# Fitting a helical minibinder to a zinc finger protein

The target, a CHC2 zinc finger domain-containing protein from Pseudonocardiaceae, poses a problem of mixed chemistry. Its strands and loops place charged arginines beside aromatic rings and small serine, alanine and glycine residues. A binder must cover the nonpolar surfaces while satisfying the polar groups it takes out of water.

Target sequence: MAPPPPGSPESRDIVDLVGRYTSLVPAGPGAWRGTCPVCGSSAFRVRLFYGTFHCFGCGVAGDGDAFLAAVGLCS

Starting binder, 74 residues: PSVKARTVRVMRRAARRATSPGERRRFYAYAEDAATADLEALKDIVRYTIREAALNPIFRREVRELRRLLRLLQ

The two are predicted to dock like this:
Amino acid sequence: MAPPPPGSPESRDIVDLVGRYTSLVPAGPGAWRGTCPVCGSSAFRVRLFYGTFHCFGCGVAGDGDAFLAAVGLCS
Amino acid sequence: PSVKARTVRVMRRAARRATSPGERRRFYAYAEDAATADLEALKDIVRYTIREAALNPIFRREVRELRRLLRLLQ
């Protein structure tokens, strides 16, 4: 897994961050769905307004920092 | 109603019965996630919700109903 580009702070919205690692599709107001980059589950959701993600397959969840930690462990 | 619609309804009932704002917010969010899920995602969301709801005995009815609905999805 490639690290974020230089000068790309984790303070950007979580949809932009997560979208670098997996394709996201709109799933309602402020909500997005995709494939979990950790376990491959289709039960992966990102919530822009909360700044969070959640995988219902493997249970990883959190903010942008938690996401980067989770994908870093898989690389 | 479809099995998905029934599932969403049960999750919303659990949210209404929740004893904390955080628990209520999470169950409403899970219901929204279930409403937009394909079959494989819906099964994962239901399994996850069952595990979380089972931690609190006030949701015994909802856990039983979700387990029945999960069987219908498989």

All structures and outcomes here are computed, and none has been confirmed by experiment. Each round alters the parent, the best design so far. Residues belong to the binder unless marked as the target's.

## Round 1: Ile45Leu

Ile45, in helix 3, rests against target Phe56. Under Ile45Leu, the interface is predicted to become far weaker. No reliable bound arrangement emerges. Since the two side chains are isomers, shape probably matters here as well as hydrophobicity.

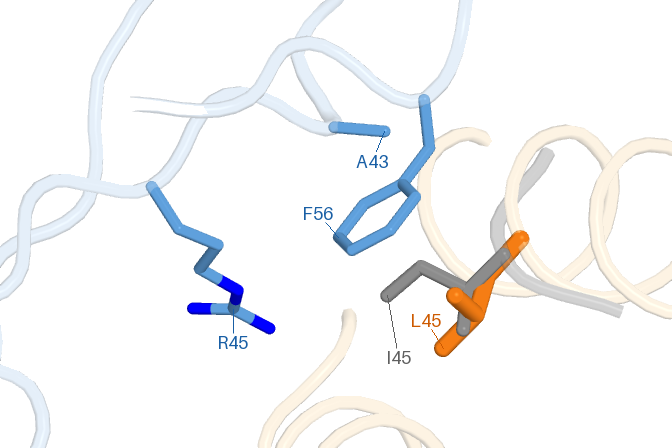
Ile45Leu, with the old side chain in gray, the new in orange, and target Ala43, Arg45 and Phe56 in blue. Here and below, any dashes link polar atoms that lie close in one sampled model; the text goes by what most predictions agree on, which may be fewer bonds.

## Round 2: Ala29Met

Ala29, in helix 2, shares a backbone hydrogen bond with target Arg47. The predicted effect of Ala29Met is to strengthen binding, and the variant becomes the parent. Methionine keeps the bond and also lies against that arginine, apparently covering surface that alanine cannot reach.

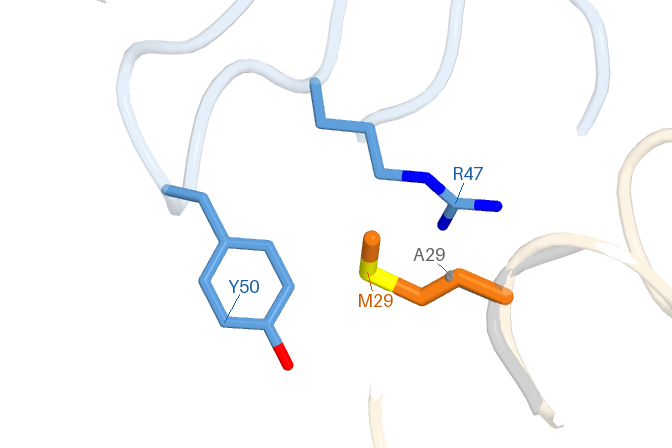
Ala29Met with target Arg47 and Tyr50.

## Round 3: Asp38Glu

Asp38, in a loop, grazes target Ser42. With Asp38Glu, binding is expected to stay about level with the parent, which is retained. Glutamate finds no lasting contact, suggesting that the original touch contributes little.

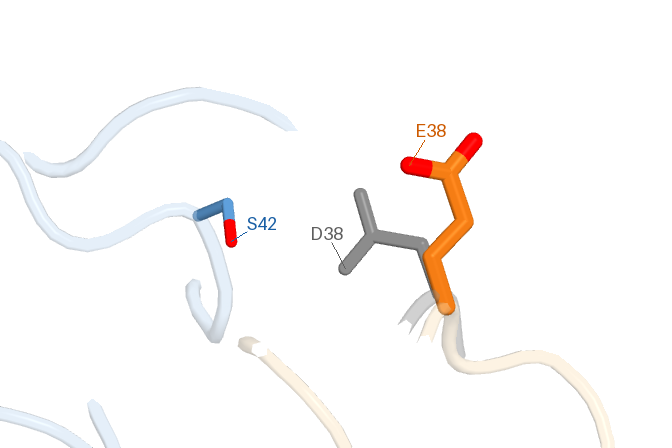
Asp38Glu with target Ser42.

## Round 4: Ala41Phe

Ala41, in helix 3, sits against target Ser42 and Ala43. The computed verdict on Ala41Phe is greatly reduced binding. The ring reaches target Arg33, Ala43, Arg45 and Phe56, and Asp38 gains a salt bridge to target Arg33. However, Asp44 loses its hydrogen bond to target Ser41 and its packing against target Phe56 and Gly57. The added bulk probably unseats helix 3.

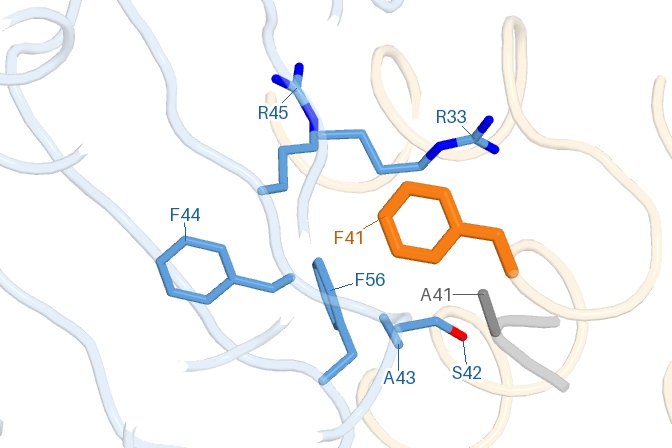
Ala41Phe with target Arg33, Ser42, Ala43, Arg45 and Phe56.

## Round 5: Val8Ile, Met29Asn, Ala35Leu, Glu52Lys

Met29 contacts target Arg47, while Val8, Ala35 and Glu52, in helices 1, 2 and 3 respectively, have no stable target partner. For this set, predicted binding is down. Asn29 keeps the backbone bond and packing, and the others still make no steady contact, but Glu32 loses its salt bridge to target Arg47. No single substitution can be blamed.

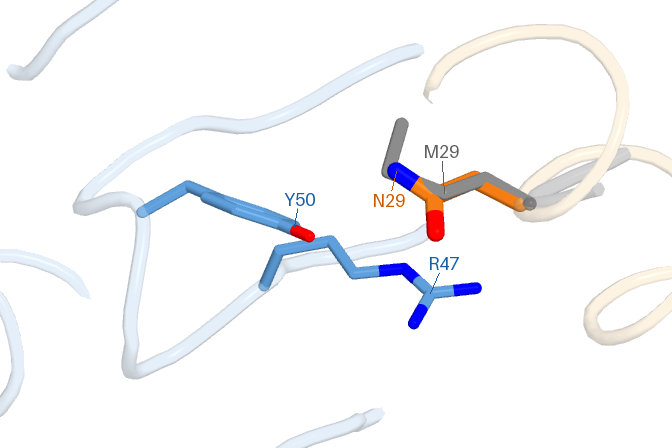
Met29Asn with target Arg47 and Tyr50.

## Round 6: Tyr30His, Asp38Met, Ala41Leu, Tyr48Phe

Tyr30 in helix 2 and Tyr48 in helix 3 both lean on target His54 and Phe56. Asp38 brushes target Ser42, and Ala41 meets target Ser42 and Ala43. Under these substitutions, the modelled interface becomes far weaker. The binder cannot be placed with confidence, so altered aromatic packing and crowding at position 41 remain only possible causes.

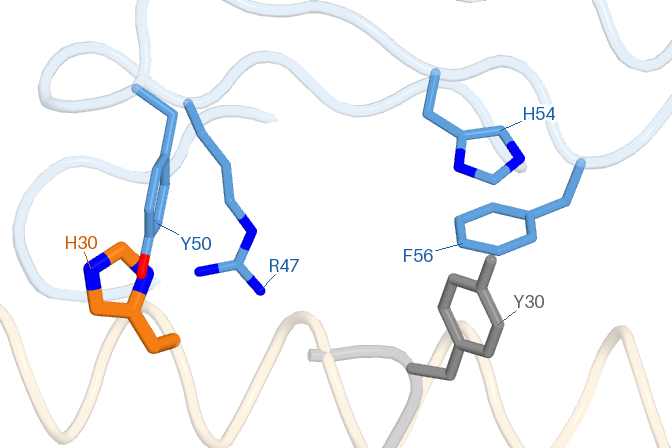
Tyr30His, overlaid on the parent's pose, with target Arg47, Tyr50, His54 and Phe56.

## Round 7: Arg25Ile, Ala37Gln, Tyr48Trp, Arg51Trp

Arg25 in helix 2 contacts target Tyr50, and Tyr48 covers target His54 and Phe56. Loop residue Ala37 skims target Arg45, as Arg51 in helix 3 does target Phe56. Together the substitutions are predicted to weaken binding greatly. No dependable complex results. Two tryptophans may overfill the aromatic patch, but their effect is not isolated.

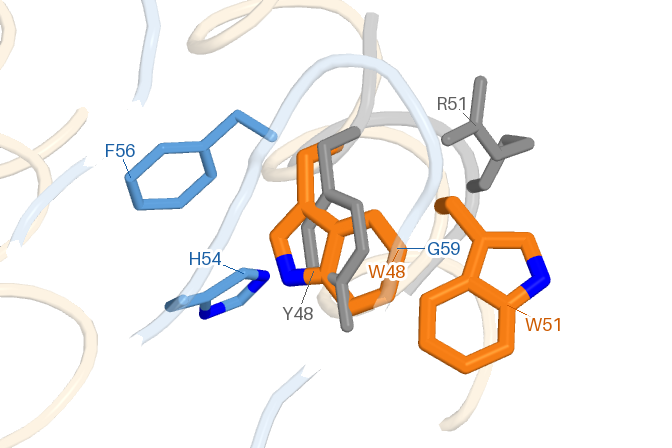
Tyr48Trp and Arg51Trp with target His54, Phe56 and Gly59.

## Round 8: Glu40Arg

Glu40, in helix 3, only just reaches target Ser42. With Glu40Arg, binding is expected to decrease relative to the parent. Arginine makes the same faint touch, so contacts do not explain the loss. Added positive charge may be unwelcome near an arginine-rich site.

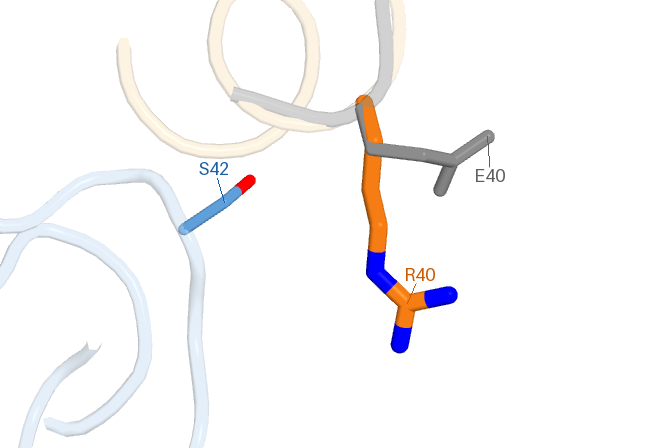
Glu40Arg with target Ser42.

## Round 9: Ile45Tyr

The parent still sets Ile45 against target Phe56. The computed verdict on Ile45Tyr is sharply reduced binding. As with leucine, no convincing placement is found, which suggests a space closely matched to isoleucine's branched shape.

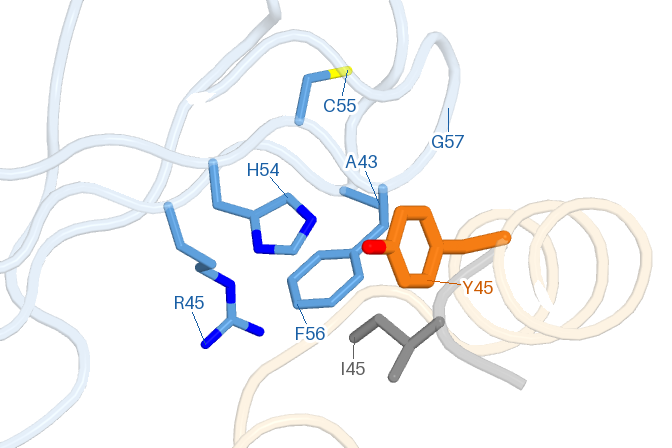
Ile45Tyr, overlaid on the parent's pose, with target Ala43, Arg45, His54 and Phe56.

## Round 10: Met29Asn

Met29 engages target Arg47 through packing and a backbone hydrogen bond. For Met29Asn alone, predicted binding is essentially flat, and methionine stays. Asparagine preserves both contacts and adds another hydrogen bond to the arginine, so a polar side chain can apparently serve too. The loss in round 5 therefore probably involves the other substitutions.

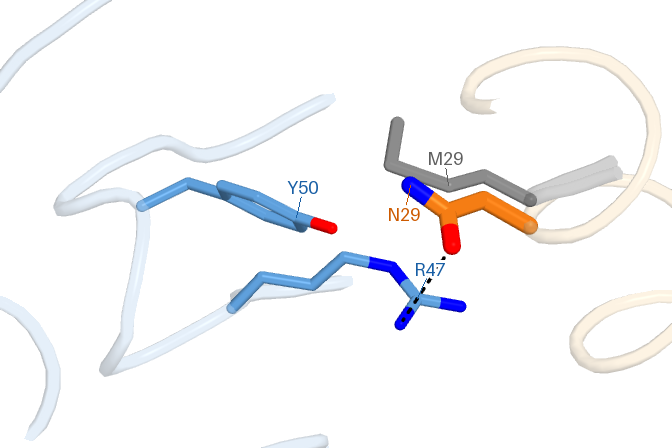
Met29Asn with target Arg47 and Tyr50.

## Round 11: Ala37Gly

Ala37, in the loop between helices 2 and 3, lightly touches target Arg45. Under Ala37Gly, the interface is predicted to become stronger, giving a new parent. Glycine only grazes target Arg33 and Arg45, but neighboring Thr36 gains a backbone hydrogen bond to target Arg45. Glycine's conformational freedom likely lets the loop settle against the strand.

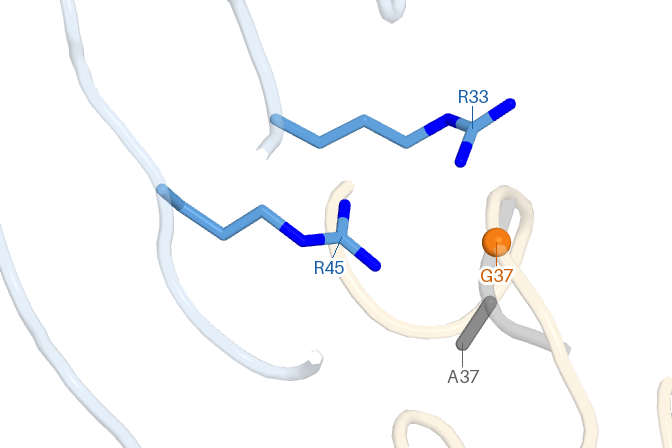
Ala37Gly with target Arg33 and Arg45.

## Round 12: Thr19Ser, Gly22Ser, Met29Trp, Asp33Ser

Thr19, in a loop, and Gly22, in helix 2, lack steady target contacts. Met29 now lies against target Arg47 and Tyr50. Asp33, in helix 2, contacts target Arg45 and Phe56 and forms a salt bridge with target Arg47. The combination is predicted to strengthen binding, and all four substitutions are carried forward.

Trp29 spans target Arg45, Arg47, His54 and Phe56, exchanging the backbone bond to target Arg47 for a hydrogen bond to the histidine. Ser33 retains a backbone bond to target Arg45 and packing on target Phe56, while Ser19 and Ser22 remain unengaged. The salt bridges from positions 32 and 33 disappear. Ile45 gains contact with target Ala43, whereas Tyr30 leaves target His54 and Asp44 leaves target Phe56. The broad indole, suited to both arginines and rings, may outweigh these losses, although no variant tests it alone.

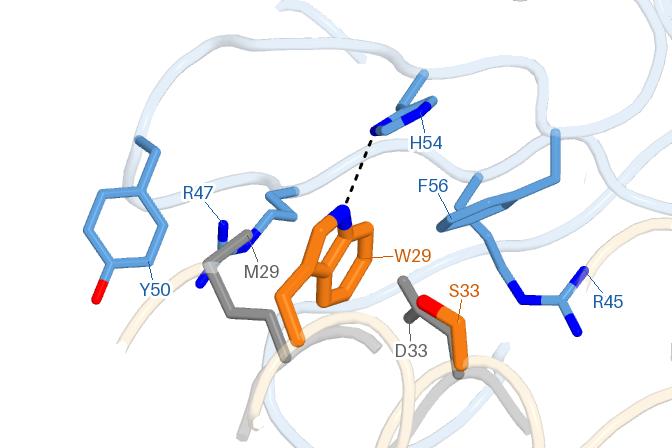
Met29Trp and Asp33Ser with target Arg45, Arg47, Tyr50, His54 and Phe56.

## Round 13: Ala41Met

Ala41 nestles against target Ser42 and Ala43, now with a backbone hydrogen bond to the serine. With Ala41Met, binding is expected to fall far below the parent's. No trustworthy complex emerges, suggesting that even a flexible side chain is too large here.

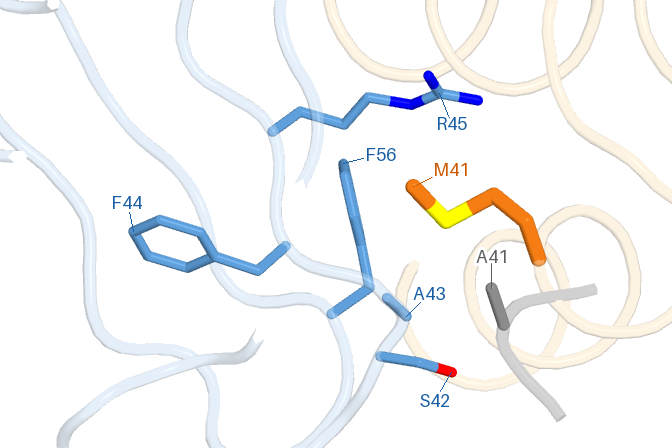
Ala41Met with target Ser42, Ala43, Phe44, Arg45 and Phe56.

## Round 14: Asp44Pro

Asp44, in helix 3, hydrogen bonds to target Ser41 and contacts target Ala43 and Gly57. The computed verdict on Asp44Pro is greatly reduced binding. Proline keeps only the alanine contact. Thr36 loses its backbone bond to target Arg45, and target Ser42 loses a hydrogen bond with Asp38 and packing with Ala41. Lacking an amide hydrogen, proline probably distorts the helix and adjoining loop.

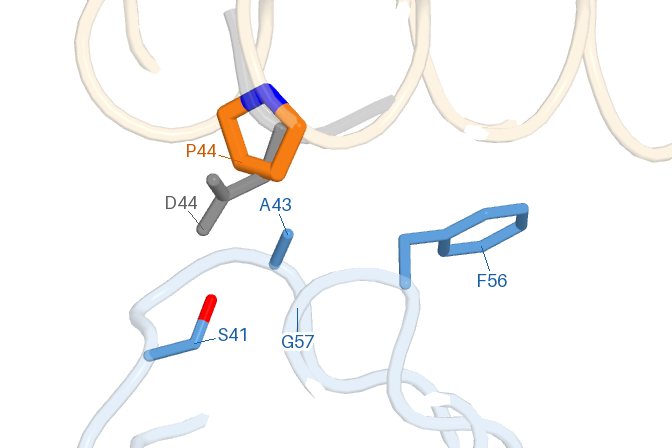
Asp44Pro with target Ser41, Ala43, Phe56 and Gly57.

## Round 15: Ala41Leu

Ala41 remains against target Ser42 and Ala43. For Ala41Leu, predicted binding is steeply down. The binder finds no clear seat. Phenylalanine, methionine and leucine all fare badly here, pointing to a limit on size.

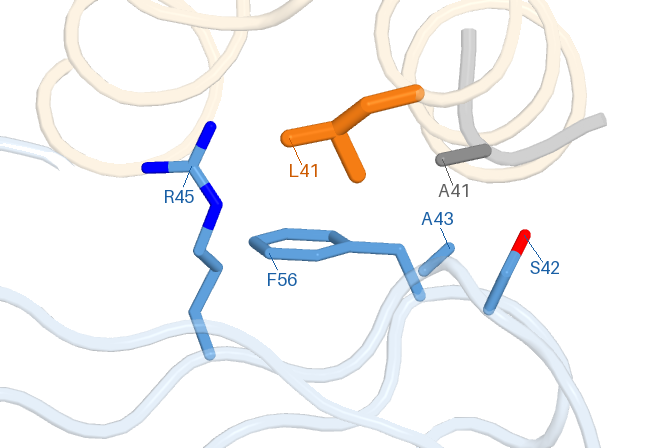
Ala41Leu with target Ser42, Ala43, Arg45 and Phe56.

## Round 16: Asp44Asn

Asp44 bonds to target Ser41 while resting on target Ala43 and Gly57. Under Asp44Asn, the modelled interface becomes weaker. Asparagine keeps the packing but not the hydrogen bond, perhaps because a neutral amide is a poorer acceptor than a carboxylate. Trp29 also loses its bond to target His54, and Ile45 its contact with target Ala43.

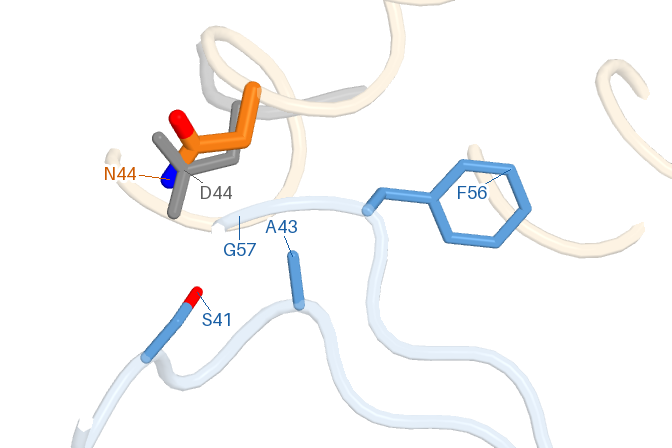
Asp44Asn with target Ser41, Ala43, Phe56 and Gly57.

## What the target wants from a binder

The best design comes from round 12. It differs from the start by Thr19Ser, Gly22Ser, Ala29Trp, Asp33Ser and Ala37Gly, and is predicted to bind far better, with a confidently modelled interface.

Final sequence: PSVKARTVRVMRRAARRASSPSERRRFYWYAESAATGDLEALKDIVRYTIREAALNPIFRREVRELRRLLRLLQ

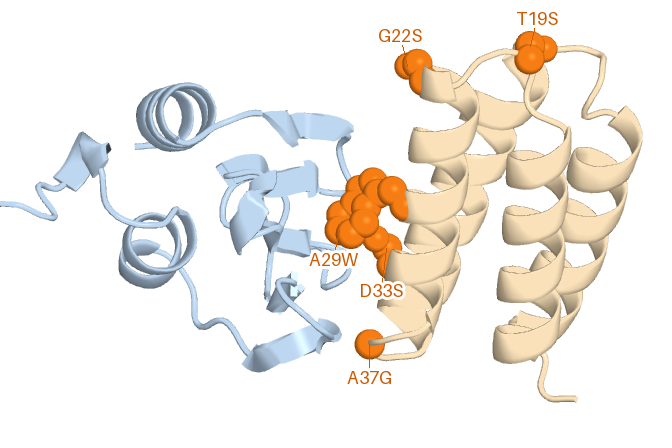
The final complex, with the target pale blue, the binder pale orange and side chains that differ from the start as orange spheres.

The predictions favor surrounding target Phe56 with aromatic and branched side chains: Trp29, Tyr30, Ile45 and Tyr48. Position 29 benefits from reaching farther than alanine, and tryptophan there, accompanied by a small Ser33, also covers target Arg45, Arg47 and His54. Salt bridges to target Arg47 appear dispensable in that setting.

Along target residues 41 to 45, the predictions favor a close fit, with a flexible Gly37, a small Ala41 and an Asp44 carboxylate to bond with target Ser41. They disfavor bulk at binder position 41, leucine or tyrosine at 45, proline or asparagine at 44, and arginine at 40.